A minibinder for an isoprenoid synthase domain-containing protein-like target

The binder covers a largely hydrophobic surface of strands and a neighboring helix on an isoprenoid synthase domain-containing protein-like sequence from Percomorphaceae. Two binder helices lie against this surface, and a binder strand pairs with target strands on either side. All structures and binding outcomes here are computer predictions, not measurements.

Target sequence: MEDHHKKMQSDSCDPDRPTHPGTFPTCEAGRSDHQPAESSVDFPVSVVLPAGGTGERTGLQTPKQFCLFMGRPLISYTIQAFERVSWIQSIVVVVAREHMDLMTDIVQQFQHTKVRVVPGGSTRHRSIYNGVLALGEEGRPVADKPKVVLIHDAVRPFVEEDFLYKIAMAAKEQGVSMITASISHII

Starting binder: QREERIFRKIKEKMSYLRSLARRRKGSDTIRELAYLAYALAEEIEEEIEEEGEEAILTLAFKLPDDQ

Co-folded model of the target and the binder:
Amino acid sequence: MEDHHKKMQSDSCDPDRPTHPGTFPTCEAGRSDHQPAESSVDFPVSVVLPAGGTGERTGLQTPKQFCLFMGRPLISYTIQAFERVSWIQSIVVVVAREHMDLMTDIVQQFQHTKVRVVPGGSTRHRSIYNGVLALGEEGRPVADKPKVVLIHDAVRPFVEEDFLYKIAMAAKEQGVSMITASISHII
Amino acid sequence: QREERIFRKIKEKMSYLRSLARRRKGSDTIRELAYLAYALAEEIEEEIEEEGEEAILTLAFKLPDDQ
């Protein structure tokens, strides 16, 4: 079992190399590297994950988003990928009404702190619609309303933060943007 | 190549959809904008699937500034 304890660099953690000439009076001992990653988004961004599938494609068994991979539902991997993005403030997961309790249990079990679960409609389109409405609900704190919404399929856990950054910026500027699977391009 | 043709079609559709999305901001409700964004995504996915190709992974759109 490999455990990355914080026992780091008891002695050697001097990556700050005091000999850095450009910051000579400064071994930037460090906290001056609070560089706001140039790739960080400075406006509110939220995600909608439509996951209203009933399992028709999997033959009336467990819907694909809830199938386990290494003991963990597929949708939880997708949620985790977005939760790792520091500038995404919230995630709305939209599931069929009969899956509300299941999804709530998953959120608790895997400690998905950015997730809100809402009921979806009978189609993917209606589930997306419900998720976006939840982000604009009356009564939400004004500070929580996102400037940009990302919509992503709940069964696709492969998410690249650099691409998300680019389409969030492009959407704010131009109204809409997207990533496609076949050419891995931002449009 | 096949990928280049699909990419060109997507770019043309996106230019058109951006024009539509821009005209609807300001006075659009959250509901109308969500419907437009989803409808645009479906049009693009249908075009791609007719060619036997891939789906949109992530769609991003701007919500209107609010009242």

Mutations are always in the 67-residue binder, and contact partners numbered above 100 belong to the target. Each variant is built from, and compared with, the best design so far.

Problem: Tyr35, in the second helix, rests against target His125 and Tyr129. What does Y35R do?

Solution: Predicted binding is unchanged, and the mutation is set aside. Arg35 only grazes Tyr129, so the tyrosine's contacts seem dispensable.

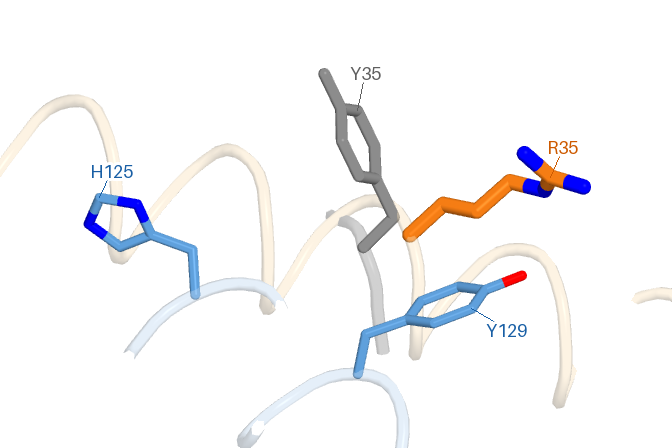
Y35R near His125 and Tyr129, with the old side chain gray, the new one orange and target residues blue. Dashes in these pictures mark polar contacts in a single prediction; the discussion ignores those that don't recur across predictions.

Problem: Ala34, in the same helix, touches Val132. How does A34S fare?

Solution: It leaves predicted binding about level and is not kept. Serine still meets Val132, probably because it is nearly as small as alanine.

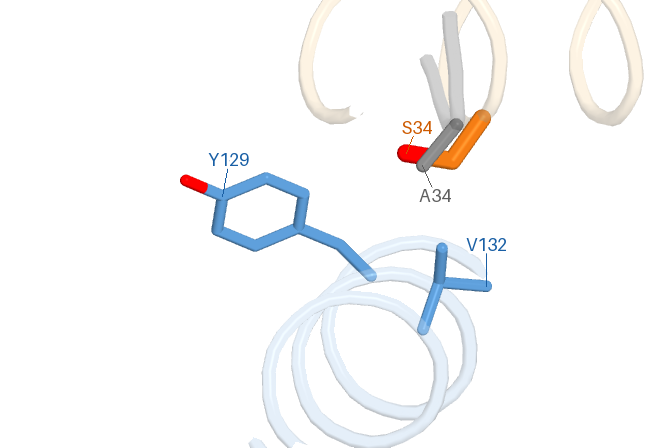
A34S beside target Tyr129 and Val132.

Problem: Phe61, on the strand, contacts Val132, Val149, Ile151 and Val176. What follows from F61I?

Solution: Predicted binding is greatly improved, and this becomes the best design so far. Ile61 retains only the backbone hydrogen bond to Val149, while binder Glu3 gains Thr180 and Phe7 gains Val176 and Met178. The contacts alone do not explain so large a gain; perhaps a smaller, strand-favoring side chain lets the binder settle better.

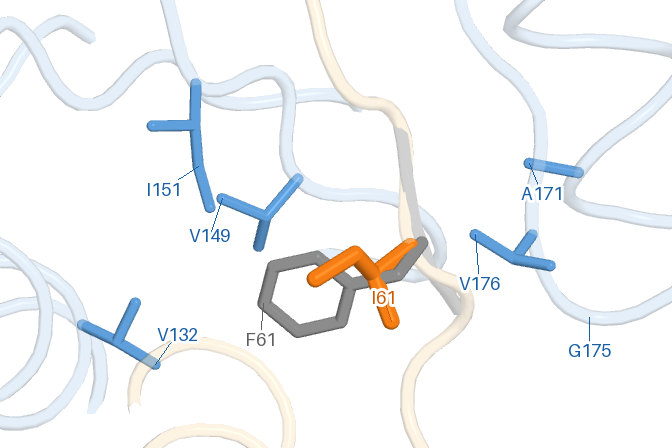
F61I among target Val132, Val149, Ile151 and Val176.

Problem: Glu42, in the second helix, touches His125, and loop residue Ile56 touches Met178. What about E42K/I56D?

Solution: The pair improves predicted binding and is carried forward. Lys42 still touches His125, while Asp56 forms a salt bridge with Arg156 and a backbone hydrogen bond with Ala181. The charge pairing is a plausible cause, but neither mutation is tested alone.

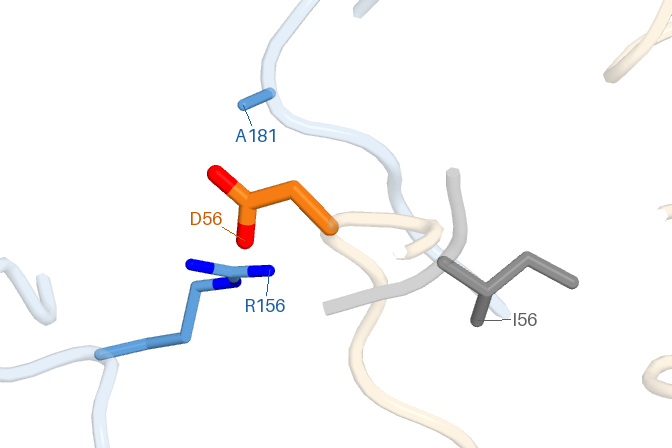
I56D near target Arg156 and Ala181, with the old binder laid onto the new pose.

Problem: Asp66, in the tail, just brushes Lys145. Does D66N matter?

Solution: Predicted binding holds steady, so Asp66 stays for now. Asn66 has no lasting target contact, suggesting that the charge contributes little.

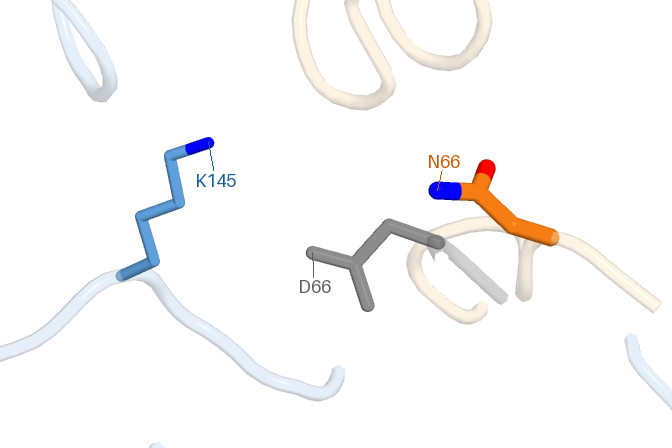
D66N near target Lys145.

Problem: In the second helix, Leu33 lies against Val132 and Val149, and Tyr38 against His125, Arg126 and Tyr129. What does L33E/Y38F do?

Solution: Predicted binding is sharply reduced, and both mutations are dropped. Glu33 hardly reaches Val132, and Phe38 keeps only His125. A charge facing two valines is the likelier culprit, though this variant cannot separate the effects.

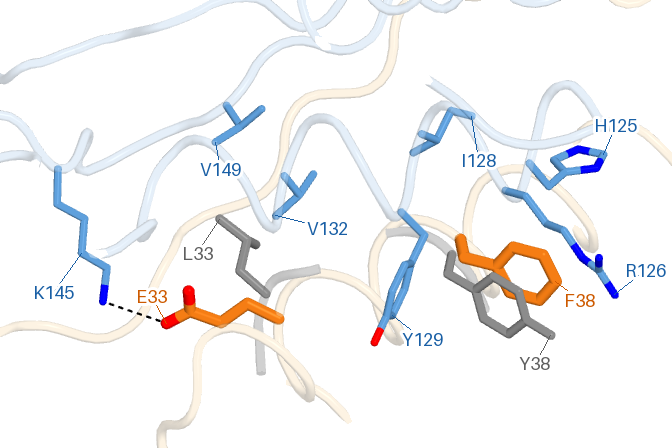
L33E/Y38F with target His125, Arg126, Tyr129, Val132 and Val149.

Problem: Tyr38 meets His125, Arg126 and Tyr129, while strand residue Leu59 touches Ile151. How does Y38E/L59I compare?

Solution: There is no clear change in predicted binding, and neither is adopted. Glu38 keeps the tyrosine's partners and adds a salt bridge to Arg126. Ile59 preserves the backbone bond to Ile151 but turns its side chain to Met178. Both look like even trades.

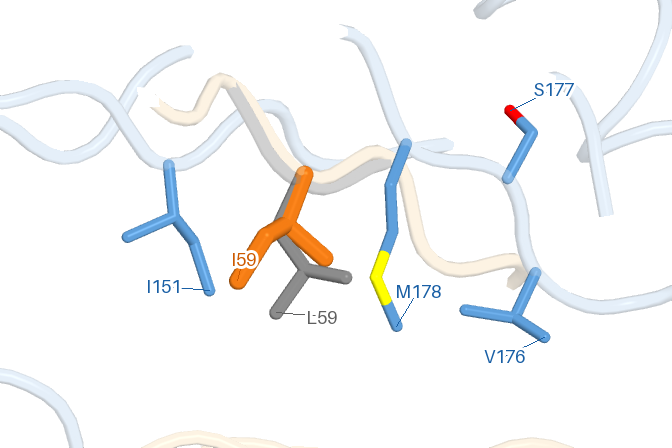
L59I beside target Ile151 and Met178.

Problem: With Tyr38 against that same patch and Asp66 skimming Lys145, what comes of Y38E/D66N?

Solution: Predicted binding is again unchanged, and the variant is left behind. Glu38 bridges to Arg126, and Asn66 loses touch with the target. Since D66N alone is neutral, position 38 apparently needs no aromatic ring, and its salt bridge brings no evident net gain.

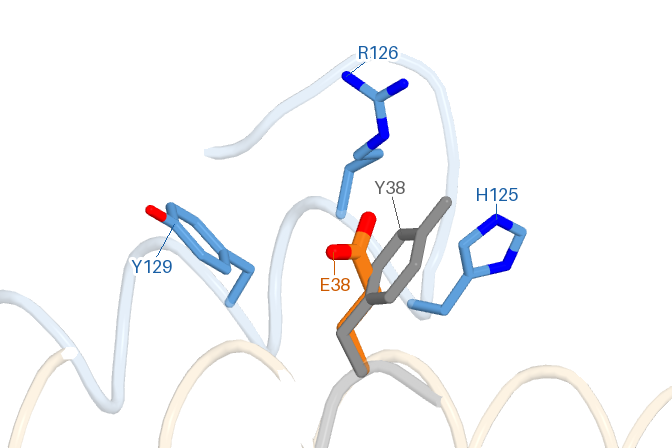
Y38E beside target His125, Arg126 and Tyr129.

Problem: In the first helix, Glu3 touches Thr180, and Phe7 touches Met178 and Ile187. What happens with E3L/F7R?

Solution: The pair makes little difference to predicted binding and is not retained. Leu3 lightly contacts Met178 and Thr180. Arg7 lies along Met178 and hydrogen-bonds to its backbone, which may offset the lost ring.

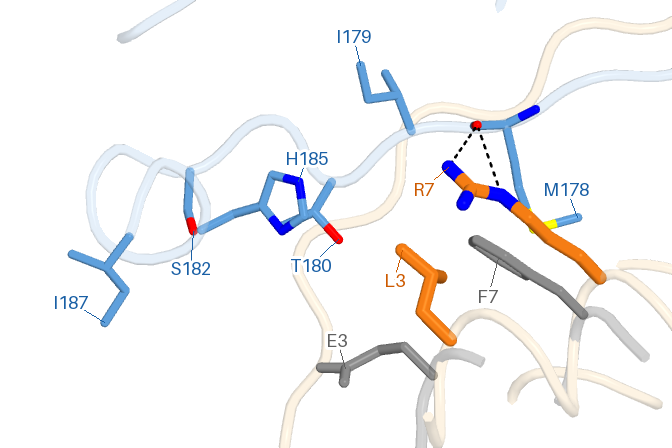
E3L/F7R near target Met178, Thr180 and Ile187.

Problem: Met14, in the first helix, rests on Val176, and Asp66 still brushes Lys145. What does M14L/D66N do?

Solution: Predicted binding is improved, making this the best design so far. Leu14 keeps Val176, which binder Leu40 now also reaches, and Asn66 has no steady partner. Because D66N alone changes little, M14L probably supplies the gain, perhaps because the less flexible leucine fits this hydrophobic spot more snugly.

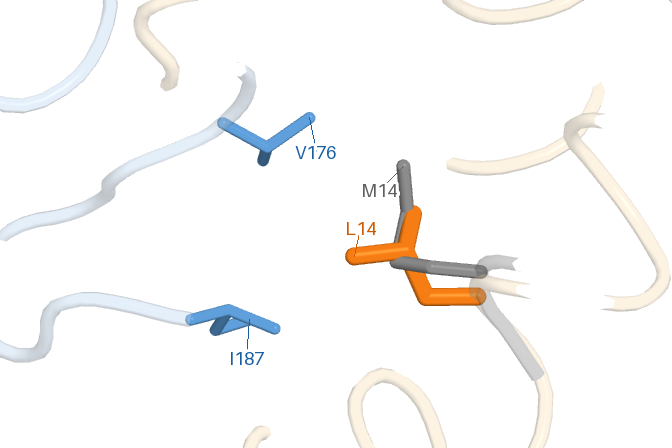
M14L beside target Val176 and Ile187.

Problem: Asp65, in the tail, makes no stable target contact. What does D65E change?

Solution: Predicted binding stays where it was, and Asp65 remains. The longer glutamate finds no steady partner either.

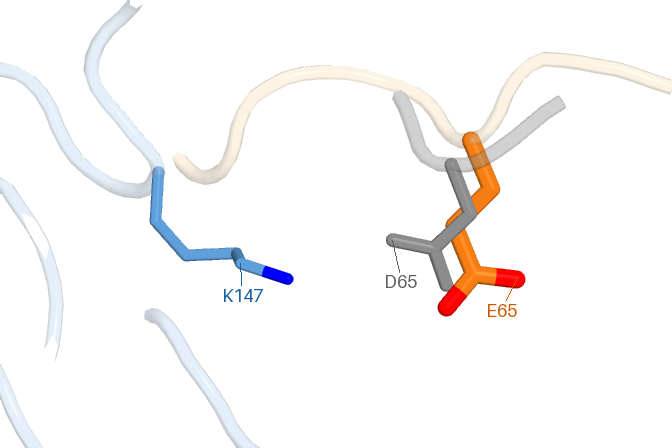
D65E near target Lys147.

Problem: Phe7 now touches Met178 and His185, while loop residue Ala55 has no regular partner. How does F7R/A55P fare?

Solution: With predicted binding unchanged, the pair is passed over. Arg7 keeps Met178, and Pro55 skims Arg124 and Asp153. Arginine's long hydrocarbon stem may again stand in for the ring.

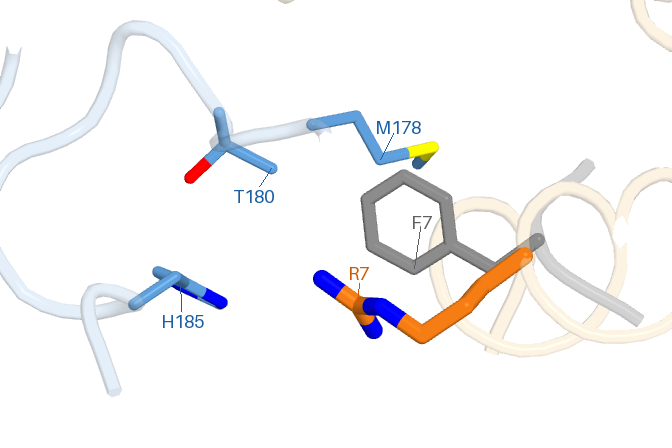
F7R near target Met178, Thr180 and His185.

Problem: Ile30, in the second helix, nestles against Leu133, Leu135, Gly136 and Lys145. What is the effect of I30V?

Solution: Predicted binding is greatly reduced, so Ile30 stays. Val30 loses those partners and only grazes Val132. Although just one carbon shorter, valine seems unable to fill this site.

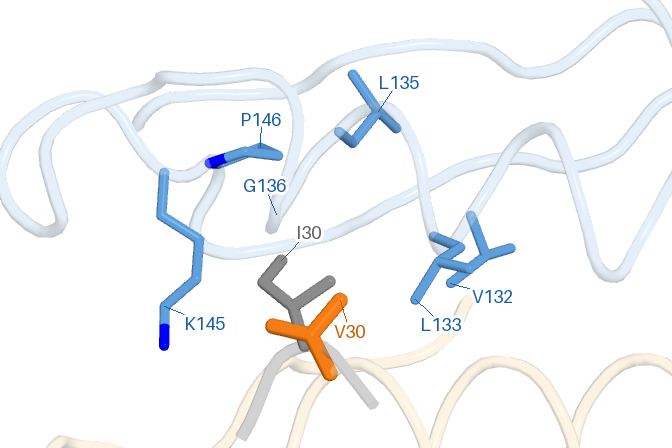
I30V among target Val132, Leu133, Leu135, Gly136 and Lys145.

Problem: Leu33 sits against Val132 and Val149. What about L33M?

Solution: This reduces predicted binding and is discarded. Met33 loses Val149 and scarcely meets Val132. Together with the earlier glutamate variant, this suggests that the site prefers leucine's branched shape as well as its hydrophobicity.

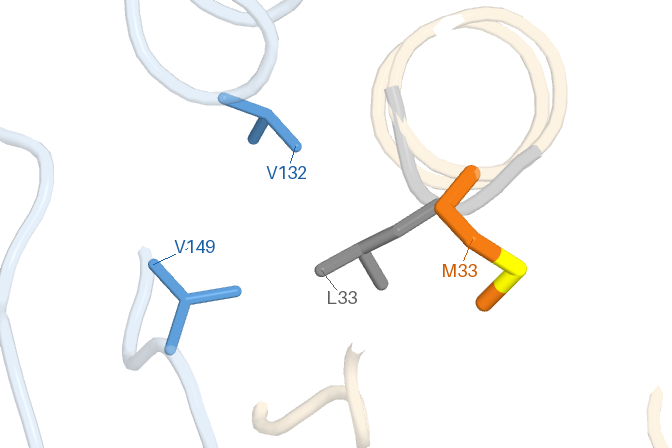
L33M beside target Val132 and Val149.

Problem: Lys62, on the strand, lies against Lys172 and Gly175 and hydrogen-bonds to both backbones. What does K62H do?

Solution: A large reduction in predicted binding follows, and Lys62 is retained. His62 still touches both residues and adds Ala171, but the hydrogen bond to Lys172 disappears. The shorter ring probably cannot replace lysine's reach and charged tip.

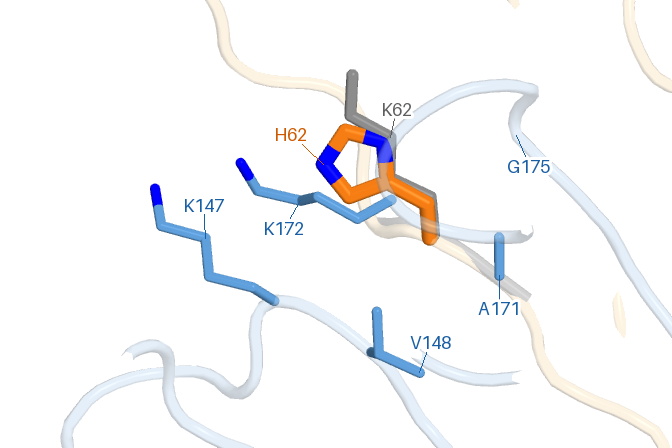
K62H near target Ala171, Lys172 and Gly175.

Problem: Arg18, in the first helix, hydrogen-bonds to the Gln174 backbone. Loop residue Glu54 forms a salt bridge with Arg156 but sits near the like-charged Asp153. How does R18M/E54Q compare?

Solution: Predicted binding is much reduced, and neither mutation is kept. Met18 merely touches Gly175, and Gln54 has no steady contact. Either lost polar interaction could be responsible, and relieving the repulsion from Asp153 evidently does not compensate.

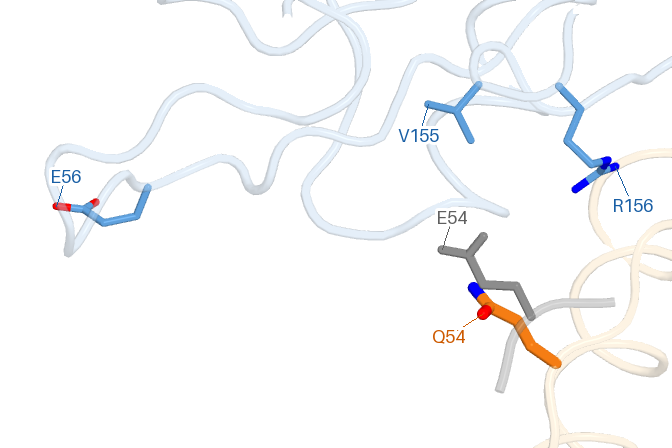
E54Q near the target's Glu56, Val155 and Arg156.

The best design overall is the M14L/D66N variant. It carries M14L/E42K/I56D/F61I/D66N, and its predicted binding is greatly improved over the start, with a confidently modelled interface.

Final binder: QREERIFRKIKEKLSYLRSLARRRKGSDTIRELAYLAYALAKEIEEEIEEEGEEADLTLAIKLPDNQ

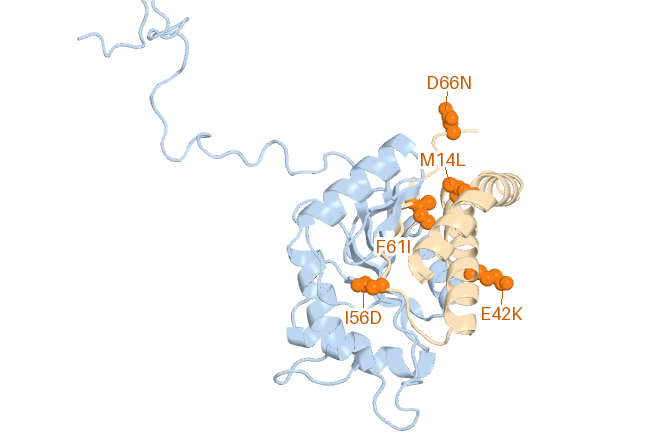
The final complex, with the target pale blue, the binder pale orange and side chains that differ from the start as orange spheres.

The predictions favor a binder whose strand, residues 58 to 62, pairs with the target backbone at Val149, Ile151, Gly175, Ser177 and Ile179. On that strand, they prefer isoleucine to phenylalanine at 61, and lysine at 62 to reach the Lys172 backbone. The helices need well-fitted hydrophobic side chains: Ile30 against Leu133 and Leu135, Leu33 against Val132 and Val149, and probably Leu14 against Val176.

Acidic residues at 54 and 56 near target Arg156, along with Lys42 and Arg18, are also favored, though the evidence comes only from paired mutations. Binder positions 7, 34, 35, 38, 65 and 66 appear more tolerant. The predictions argue against shortening Ile30, replacing Leu33 with methionine or probably a charge, putting histidine at 62, and giving up the polar contacts of Arg18 and Glu54 together.